User: An arginine, its positive side chain exposed on a helix, marks this site on a LuxR C-terminal-related transcriptional regulator from Kitasatospora. What does a 72-residue minibinder need to fit there?

Target sequence: MPDGKNDHSLVDKAGAAMSMVYPNRIGLDEHQVKVLALLATGMTLSQAATVLKHSVQTVTYTVRRLVARFEIKGDRAQLIHEAYCAGVITPRAPLHAPPADITPRRREVLRMVASGQSYSAIAQCLQISVDSVLSHVEALRRDLGARSRVELVSAAWSHRLLGPGDGPWQPASSVWRPSATTTR

Starting binder: MTAEEVKKLIAELYIEYKAKGGKAEDAAKEIVKAAKLFDFDADDVEDVFVDNGLSMSSYALLSLYYPRELKK

Structure prediction before any mutation:
Amino acid sequence: MPDGKNDHSLVDKAGAAMSMVYPNRIGLDEHQVKVLALLATGMTLSQAATVLKHSVQTVTYTVRRLVARFEIKGDRAQLIHEAYCAGVITPRAPLHAPPADITPRRREVLRMVASGQSYSAIAQCLQISVDSVLSHVEALRRDLGARSRVELVSAAWSHRLLGPGDGPWQPASSVWRPSATTTR
Amino acid sequence: MTAEEVKKLIAELYIEYKAKGGKAEDAAKEIVKAAKLFDFDADDVEDVFVDNGLSMSSYALLSLYYPRELKK
């Protein structure tokens, strides 16, 4: 985890206390945060278990508890999105230049995927076919170089296509536009 | 079959599809059938693909996460 490197002992202690307040306020321990960070890089449960020197069953149990803590329906991409929103993990620097042209429709699809909506629910909400939703998701994964839905969410955070204002998805309303989205 | 045997079967089904070609839908249906042997969800299947260095660029593989399209 990156910390500030300019080092007065009081500043270091304040920084450490802020980090501990976030996990403690949300109720996450250091192991839970480390699991989230490893999965956010695109690791599988098996890969994360290897890095942590734990069984796959232990990592699986940890993820199940995190899903319950964040009150989501068990989609790992949603779990990682919620972890970014809560500030428990920090987006990594982008791999490359931002994708040249992510349409407003694809940004809408991206936000709904990150909030755990099914493709059927997205199709219904946007009044397009499920096949169109699938095409949008595939284009997003290709443009962002993602091999998995978790990698798609993490790449989107890295490129600022998702941000803290994109908390849990809500039906369309004025509240749903708190971030930099521009409409006419 | 064990969970590990099902994971190996899923990877082999995709590798065979990539080597032999054919309809992506047929390969996806076989992968979904294998996943159901152990109640694997979409996250489990994605883990199999990542663990084996497999690409998920095929349209048919997106259907693994939305079973309704695979019943056609």

Advisor: All structures and binding effects here are computed rather than measured, and may be mistaken. That arginine is the target's Arg76. The binder's third helix starts against it and the target's Thr44 and Arg149. Every change is in the binder, and each step builds on the current lead, initially the starting design.

User: Does the variant with Asp51→Asn, Leu62→Val and Tyr66→Phe represent an improvement?

Advisor: No, a large predicted regression. Asp51, on helix 3, hydrogen-bonds to the target's Thr44, while the two helix 4 positions have no steady partner. Asparagine keeps the shape but drops the charge. That may matter, but the variant has no reliable placement to inspect.

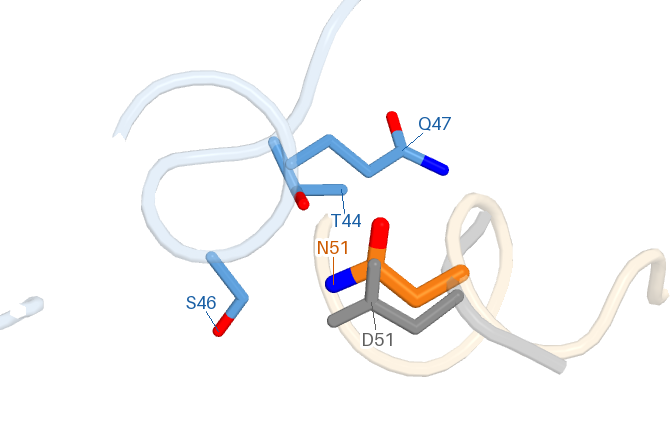
Asp51→Asn near the target's Thr44, Ser46 and Gln47, with the old side chain gray, the new one orange and target residues blue. Dashes in these pictures mark polar contacts in a single prediction; the discussion ignores those that don't recur across predictions.

User: Hypothetically, would Asp43→Ser, Asp51→Gln and Ser58→Tyr make binding worse or better?

Advisor: Far worse, by prediction, with no clear docking. Asp43, on helix 3, forms a salt bridge with the target's Arg149 and hydrogen-bonds to the Arg76 backbone. Serine cannot make that bridge, and position 51 also turns neutral. Ser58 has no stable contact to lose.

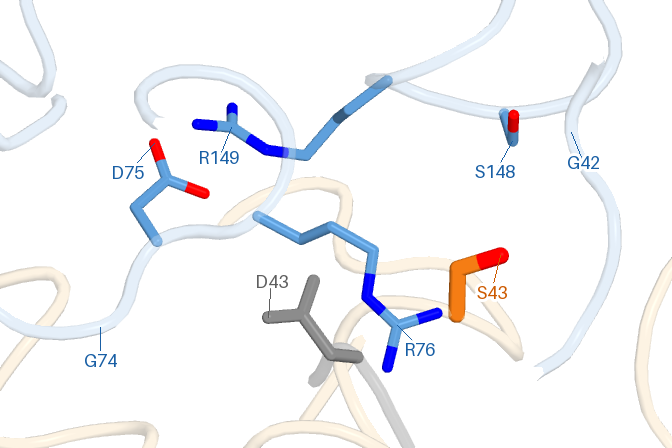
Asp43→Ser near the target's Asp75, Arg76 and Arg149.

User: Do Glu46→Lys, Val50→Ile and Tyr66→Trp enhance binding?

Advisor: No, they sharply reduce predicted binding and leave the placement uncertain. Glu46, on helix 3, pairs with the target's Arg149 and hydrogen-bonds to its backbone, so lysine probably brings repulsion. Isoleucine also adds bulk where Val50, a turn further along, rests on the target's Thr44.

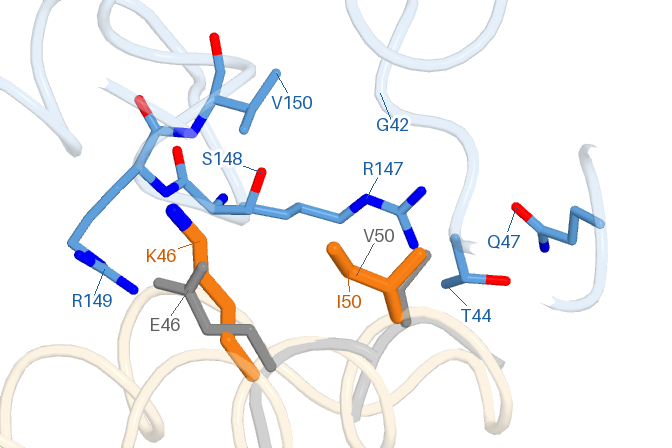
Glu46→Lys and Val50→Ile near the target's Thr44, Ser148 and Arg149.

User: Any binding benefit from Ala42→Glu, Asp47→Lys and Met56→Trp?

Advisor: None. They are a heavy predicted liability, with no dependable pose. Asp47, on helix 3, bridges to the target's Arg76 and hydrogen-bonds to the Leu45 backbone, and lysine suits neither role. Ala42 only grazes the target's Arg149, and loop residue Met56 bonds to the target's Arg141 through its backbone.

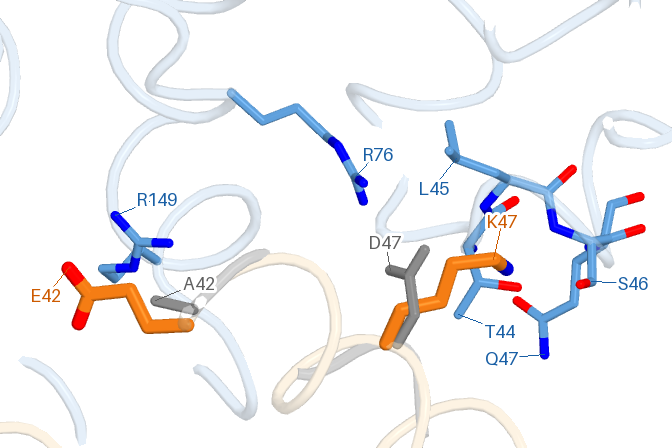
Asp47→Lys and Ala42→Glu near the target's Leu45, Arg76 and Arg149.

User: Should the variant with Asp43→Ser, Leu62→Asn and Glu69→Pro bind worse than the current lead?

Advisor: Yes, it is predicted to be much worse, and it finds no settled position. Asp43's salt bridge is again sacrificed. Neither Leu62 nor Glu69 steadily touches the target, but proline could disrupt helix 4.

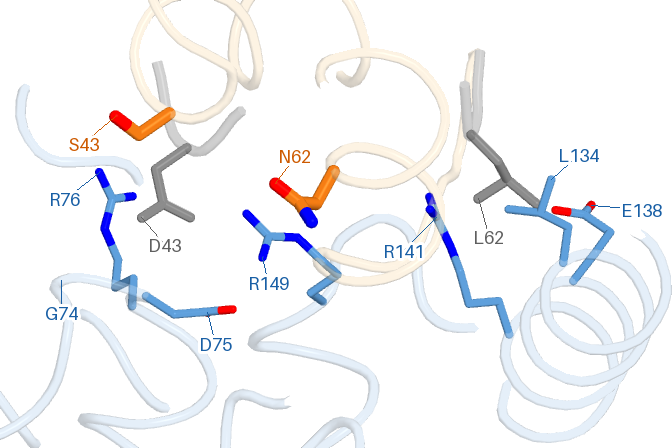
Asp43→Ser and Leu62→Asn near the target's Arg76, Leu134 and Arg149.

User: Should Asp43→Gln, Val50→Gln and Leu62→Gln be avoided?

Advisor: Yes, predicted binding drops. In a shifted pose, Gln50 hydrogen-bonds to the target's Gly42 backbone and Gln62 to its Tyr119. But Gln43 merely leans on Arg76, and the binder's Glu46 loses its bonds to Arg149. The gains apparently do not cover the losses.

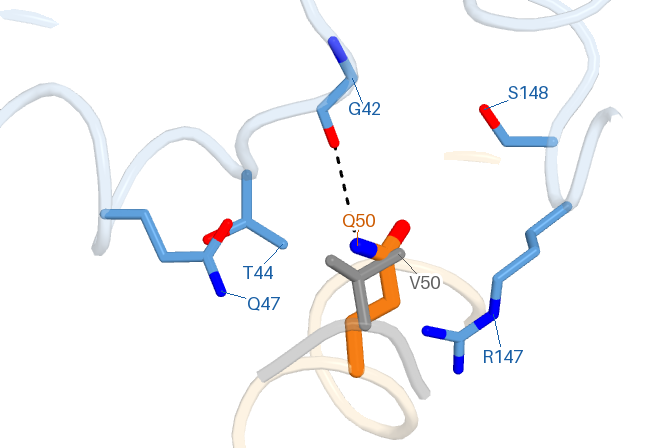
Val50→Gln near the target's Gly42, Thr44 and Arg147.

User: Does the variant with Asp51→Glu, Met56→Asn and Leu61→Met improve binding?

Advisor: Yes, a predicted improvement, and it becomes the current lead. Glu51 keeps both the negative charge and the hydrogen bond to the target's Thr44. Asn56 gives up the backbone bond to Arg141, and Met61, on helix 4, brushes the target's Leu134. The pose shifts, letting the binder's Lys7 hydrogen-bond to the target's Ser46, and its Tyr59 bond to and lie against Arg149. Those additions may explain the gain, but no single change can take credit.

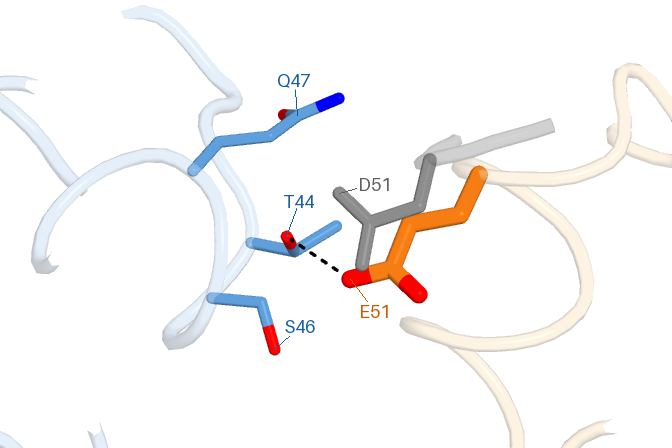
Asp51→Glu near the target's Thr44, Ser46 and Gln47.

User: Would Glu46→Ser, Asp47→Glu and Tyr59→Met make this binder worse or better?

Advisor: Much worse in the model, with no trustworthy placement. Serine and methionine remove the acid and the aromatic ring that meet the target's Arg149. Glu47 stays negative, but may be too long for aspartate's bonds.

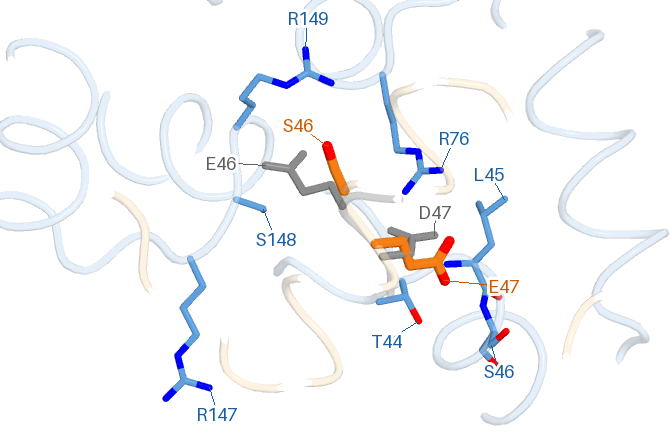
Asp47→Glu and Glu46→Ser near the target's Leu45, Arg76 and Arg149.

User: Is binding enhanced by Asp47→Tyr, Ser55→Tyr and Met61→Phe?

Advisor: No, predicted binding falls steeply and the docking is unresolved. Tyr47 cannot form the salt bridge to Arg76. Ser55, in the loop, sits against the target's Arg147 and bonds through its backbone to Arg141, so a ring may crowd that spot.

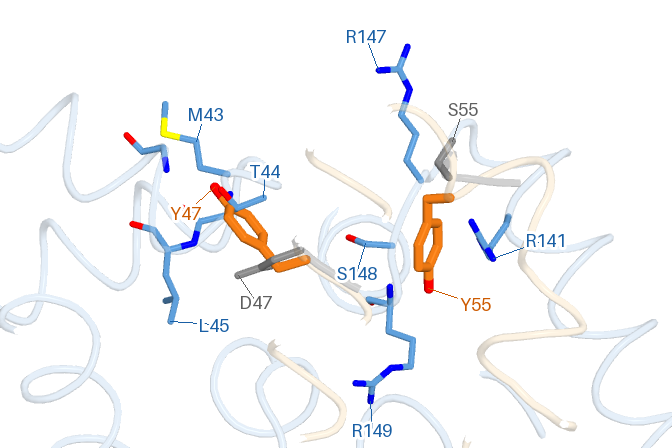
Asp47→Tyr and Ser55→Tyr near the target's Thr44, Arg141 and Arg147.

User: Any benefit from Ala42→Tyr, Glu51→Arg and Tyr59→Arg?

Advisor: None; they are a major predicted liability, without a credible pose. Arg51 reverses the charge beside the target's Thr44, and Arg59 swaps a partner of Arg149 for a side chain likely to repel it.

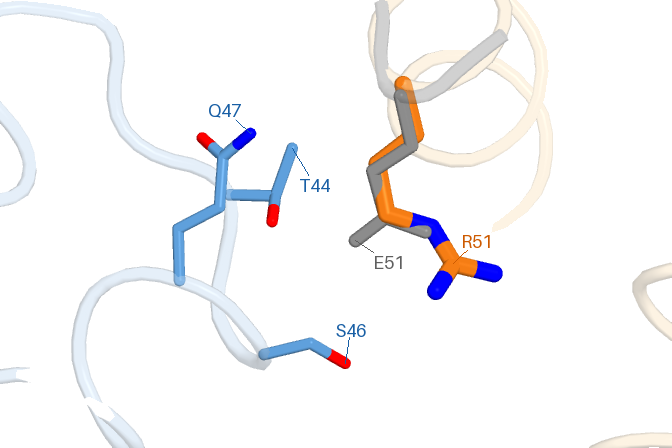
Glu51→Arg near the target's Thr44, Ser46 and Gln47.

User: Should the variant with Lys7→Arg, Asp43→Glu and Ser55→Ala bind worse than the current lead?

Advisor: Yes, it is predicted to be worse. The pose shifts, Glu43 bridges to the target's Arg76 instead of Arg149, and the binder's Glu46 loses its Arg149 bridge too. On helix 1, Arg7 only skims the target's Ser46, while Ala55 keeps serine's contacts. Conserving charge does not guarantee the same partners.

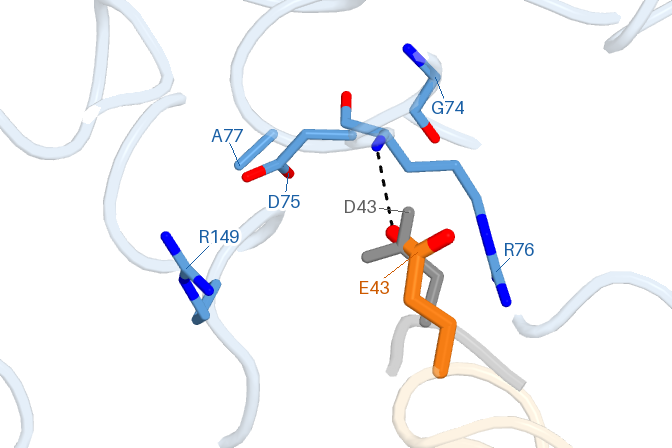
Asp43→Glu near the target's Asp75, Arg76 and Arg149.

User: Should Val50→Asn, Ala60→Met and Lys71→Arg be avoided?

Advisor: Yes, expected binding declines. Arg71 gains a salt bridge to the target's Asp75 but comes close to the positive Arg149. Asn50 loosens the fit on Thr44, and Met60 loses alanine's packing on the target's Tyr119 and Leu134. The binder's Tyr59 and Ser63 lose packing too, so a looser interface probably outweighs the new bridge.

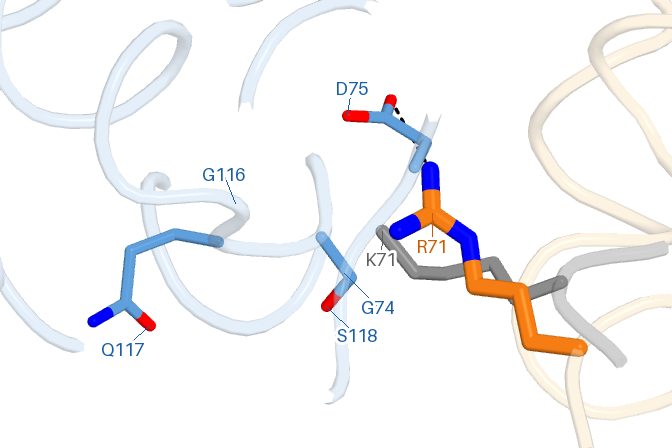
Lys71→Arg near the target's Gly74, Asp75 and Ser118.

User: Do Glu46→Trp, Asp47→Asn and Pro67→Leu represent an improvement?

Advisor: No, a severe predicted regression, with no convincing arrangement. The acids facing the target's Arg149 and Arg76 both become neutral, which seems the likeliest cause. Pro67, on helix 4, has no regular partner.

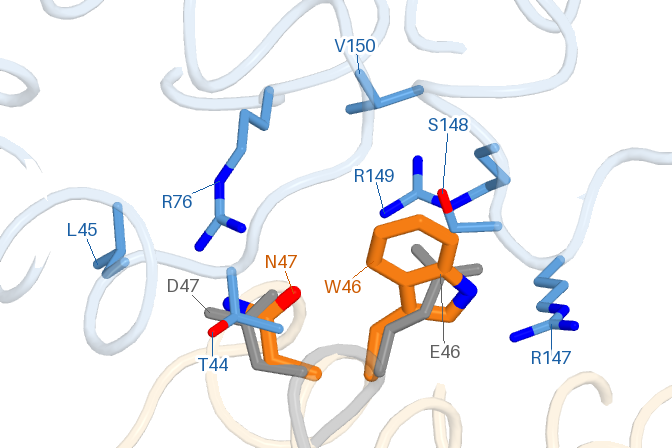
Glu46→Trp and Asp47→Asn near the target's Arg76, Ser148 and Arg149.

User: Hypothetically, would Asp43→Ser, Glu46→Arg and Glu51→Gln leave binding worse or better?

Advisor: Far worse, as computed, and the binder's position is unclear. Helix 3 loses much of its negative charge and gains an arginine opposite the target's Arg149, plausibly turning attraction into repulsion.

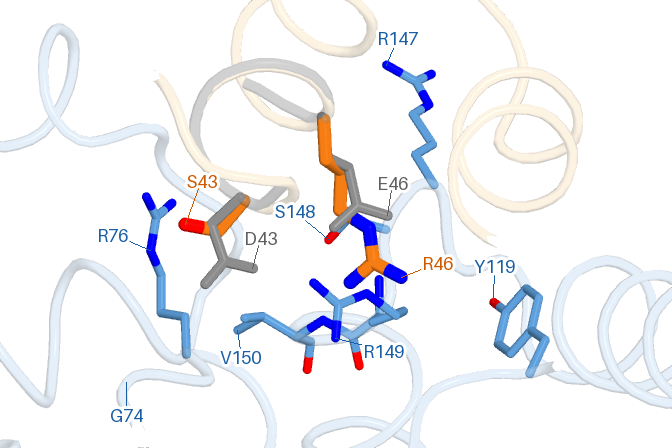
Asp43→Ser and Glu46→Arg near the target's Arg76, Ser148 and Arg149.

User: Does the variant with Ala42→Ile, Glu46→Ser and Glu51→Ile enhance binding?

Advisor: No, it greatly reduces modelled binding, and no firm pose emerges. Isoleucine's side chain cannot hydrogen-bond to the target's Thr44 as Glu51 does, and Ser46 in the binder offers Arg149 no charge.

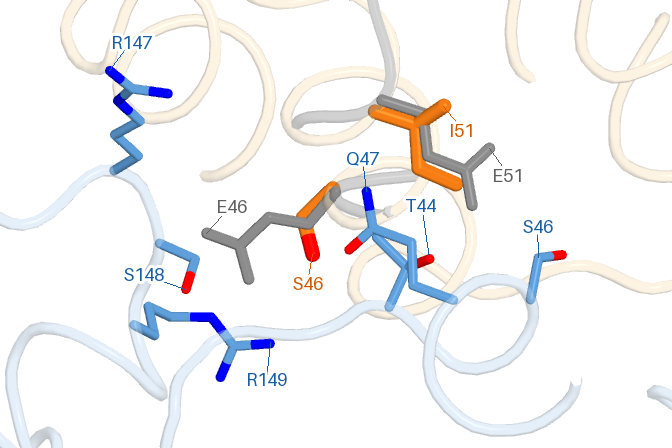
Glu51→Ile and Glu46→Ser near the target's Thr44, Ser148 and Arg149.

User: Any binding benefit from Asp43→Tyr, Glu46→Val and Ser55→Leu?

Advisor: None. The predicted cost is large, and the placement is doubtful. The acids that pair with the target's Arg149 give way to uncharged groups, and leucine may be too bulky beside Arg147.

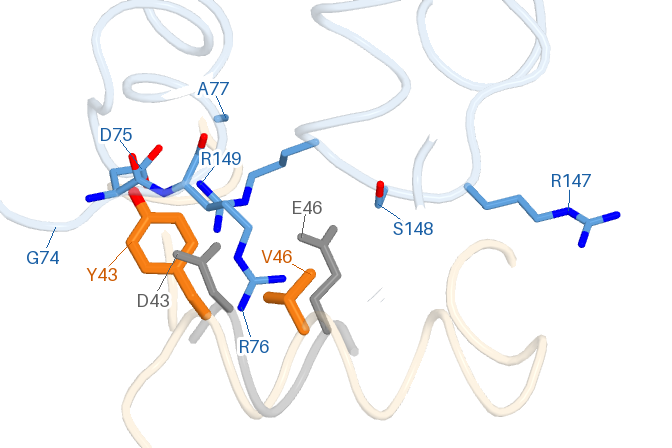
Asp43→Tyr and Glu46→Val near the target's Arg76, Arg147 and Arg149.

User: Should the variant with Lys7→Glu, Ser63→Ala and Pro67→Val bind worse than the current lead?

Advisor: No, it is predicted to bind far better, and it becomes the current lead. The changed residues' contacts do not explain this: Glu7 loses lysine's hydrogen bond to the target's Ser46, Ala63 loses serine's packing on Tyr119, and Val67 has no steady partner. Alanine and valine may make helix 4 more regular.

The pose also shifts. The binder's Asp39 now bridges to the target's Arg64, Ser58 hydrogen-bonds to its Glu138, and Met61 nestles against its Val137. Meanwhile, Arg149 loses its salt bridges with Asp43 and Glu46 and its hydrogen bond with Tyr59, so those bonds appear dispensable in this pose.

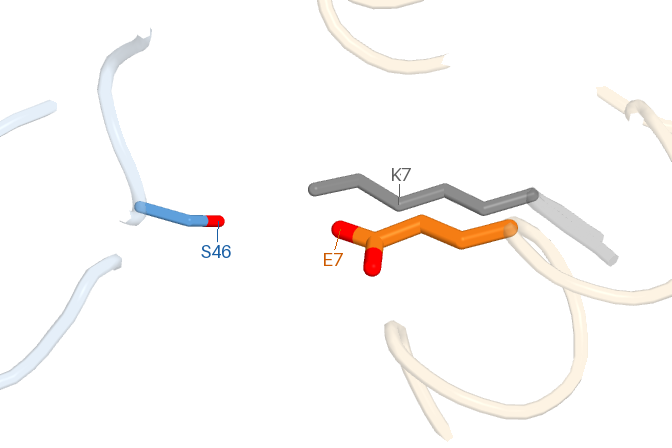
Lys7→Glu near the target's Ser46.

User: Should Asp47→Gly, Val50→Asp and Tyr65→Asp be avoided?

Advisor: Yes, predicted binding drops drastically, leaving no reliable pose. Glycine removes the side chain that bridges to Arg76. The aspartates put charge where Val50 lies on the target's Thr44 and Arg147, and where Tyr65, on helix 4, covers its Tyr119 and Val130. Extra acid apparently does not replace that packing.

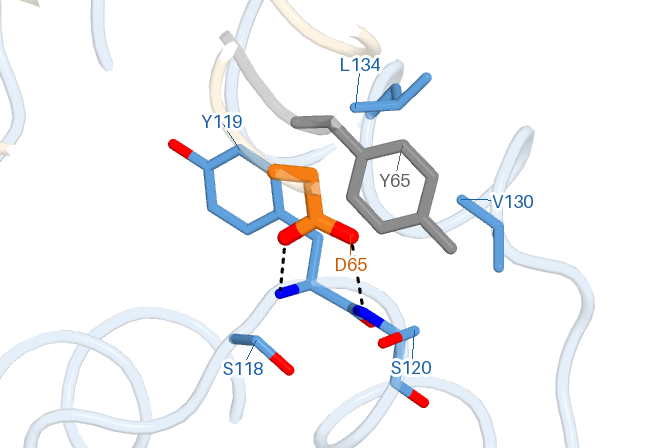
Tyr65→Asp near the target's Tyr119, Val130 and Leu134.

User: Which design comes out best?

Advisor: The one carrying Asp51→Glu, Met56→Asn and Leu61→Met, followed by Lys7→Glu, Ser63→Ala and Pro67→Val. It is predicted to bind far better than the start, with a confidently modelled interface.

Final binder: MTAEEVEKLIAELYIEYKAKGGKAEDAAKEIVKAAKLFDFDADDVEDVFVENGLSNSSYAMLALYYVRELKK

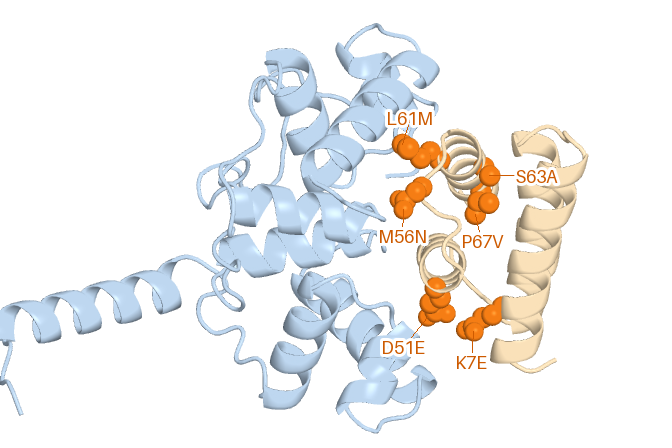
The final complex, with the target pale blue, the binder pale orange and side chains that differ from the start as orange spheres.

User: What does this target want from a binder?

Advisor: The predictions favor an acidic helix 3. The binder's Asp44 and Asp47 bridge to the target's Arg76, while Asp43, Glu46 and Asp47 hydrogen-bond to the backbones of Arg76, Arg149 and Leu45, respectively. Against the target's Thr44, they favor a compact nonpolar Val50 and an acid at 51. Just before the helix, Asp39 pairs with the target's Arg64.

Further along, they favor a small Ser55 beside the target's Arg141 and Arg147, and a helix 4 that mixes packing with hydrogen bonds: Met61 on the target's Val137, Tyr65 on its Tyr119 and Val130, Ser58 to its Glu138 and Glu69 to its Ser120.

Because the changes come in groups, each position's role is an inference. Still, the predictions argue against replacing Asp43, Glu46 or Asp47, even with another acid, against removing the charge at 51, and against bulk at 55, polar groups at 50 or added positive charge facing the target's arginines.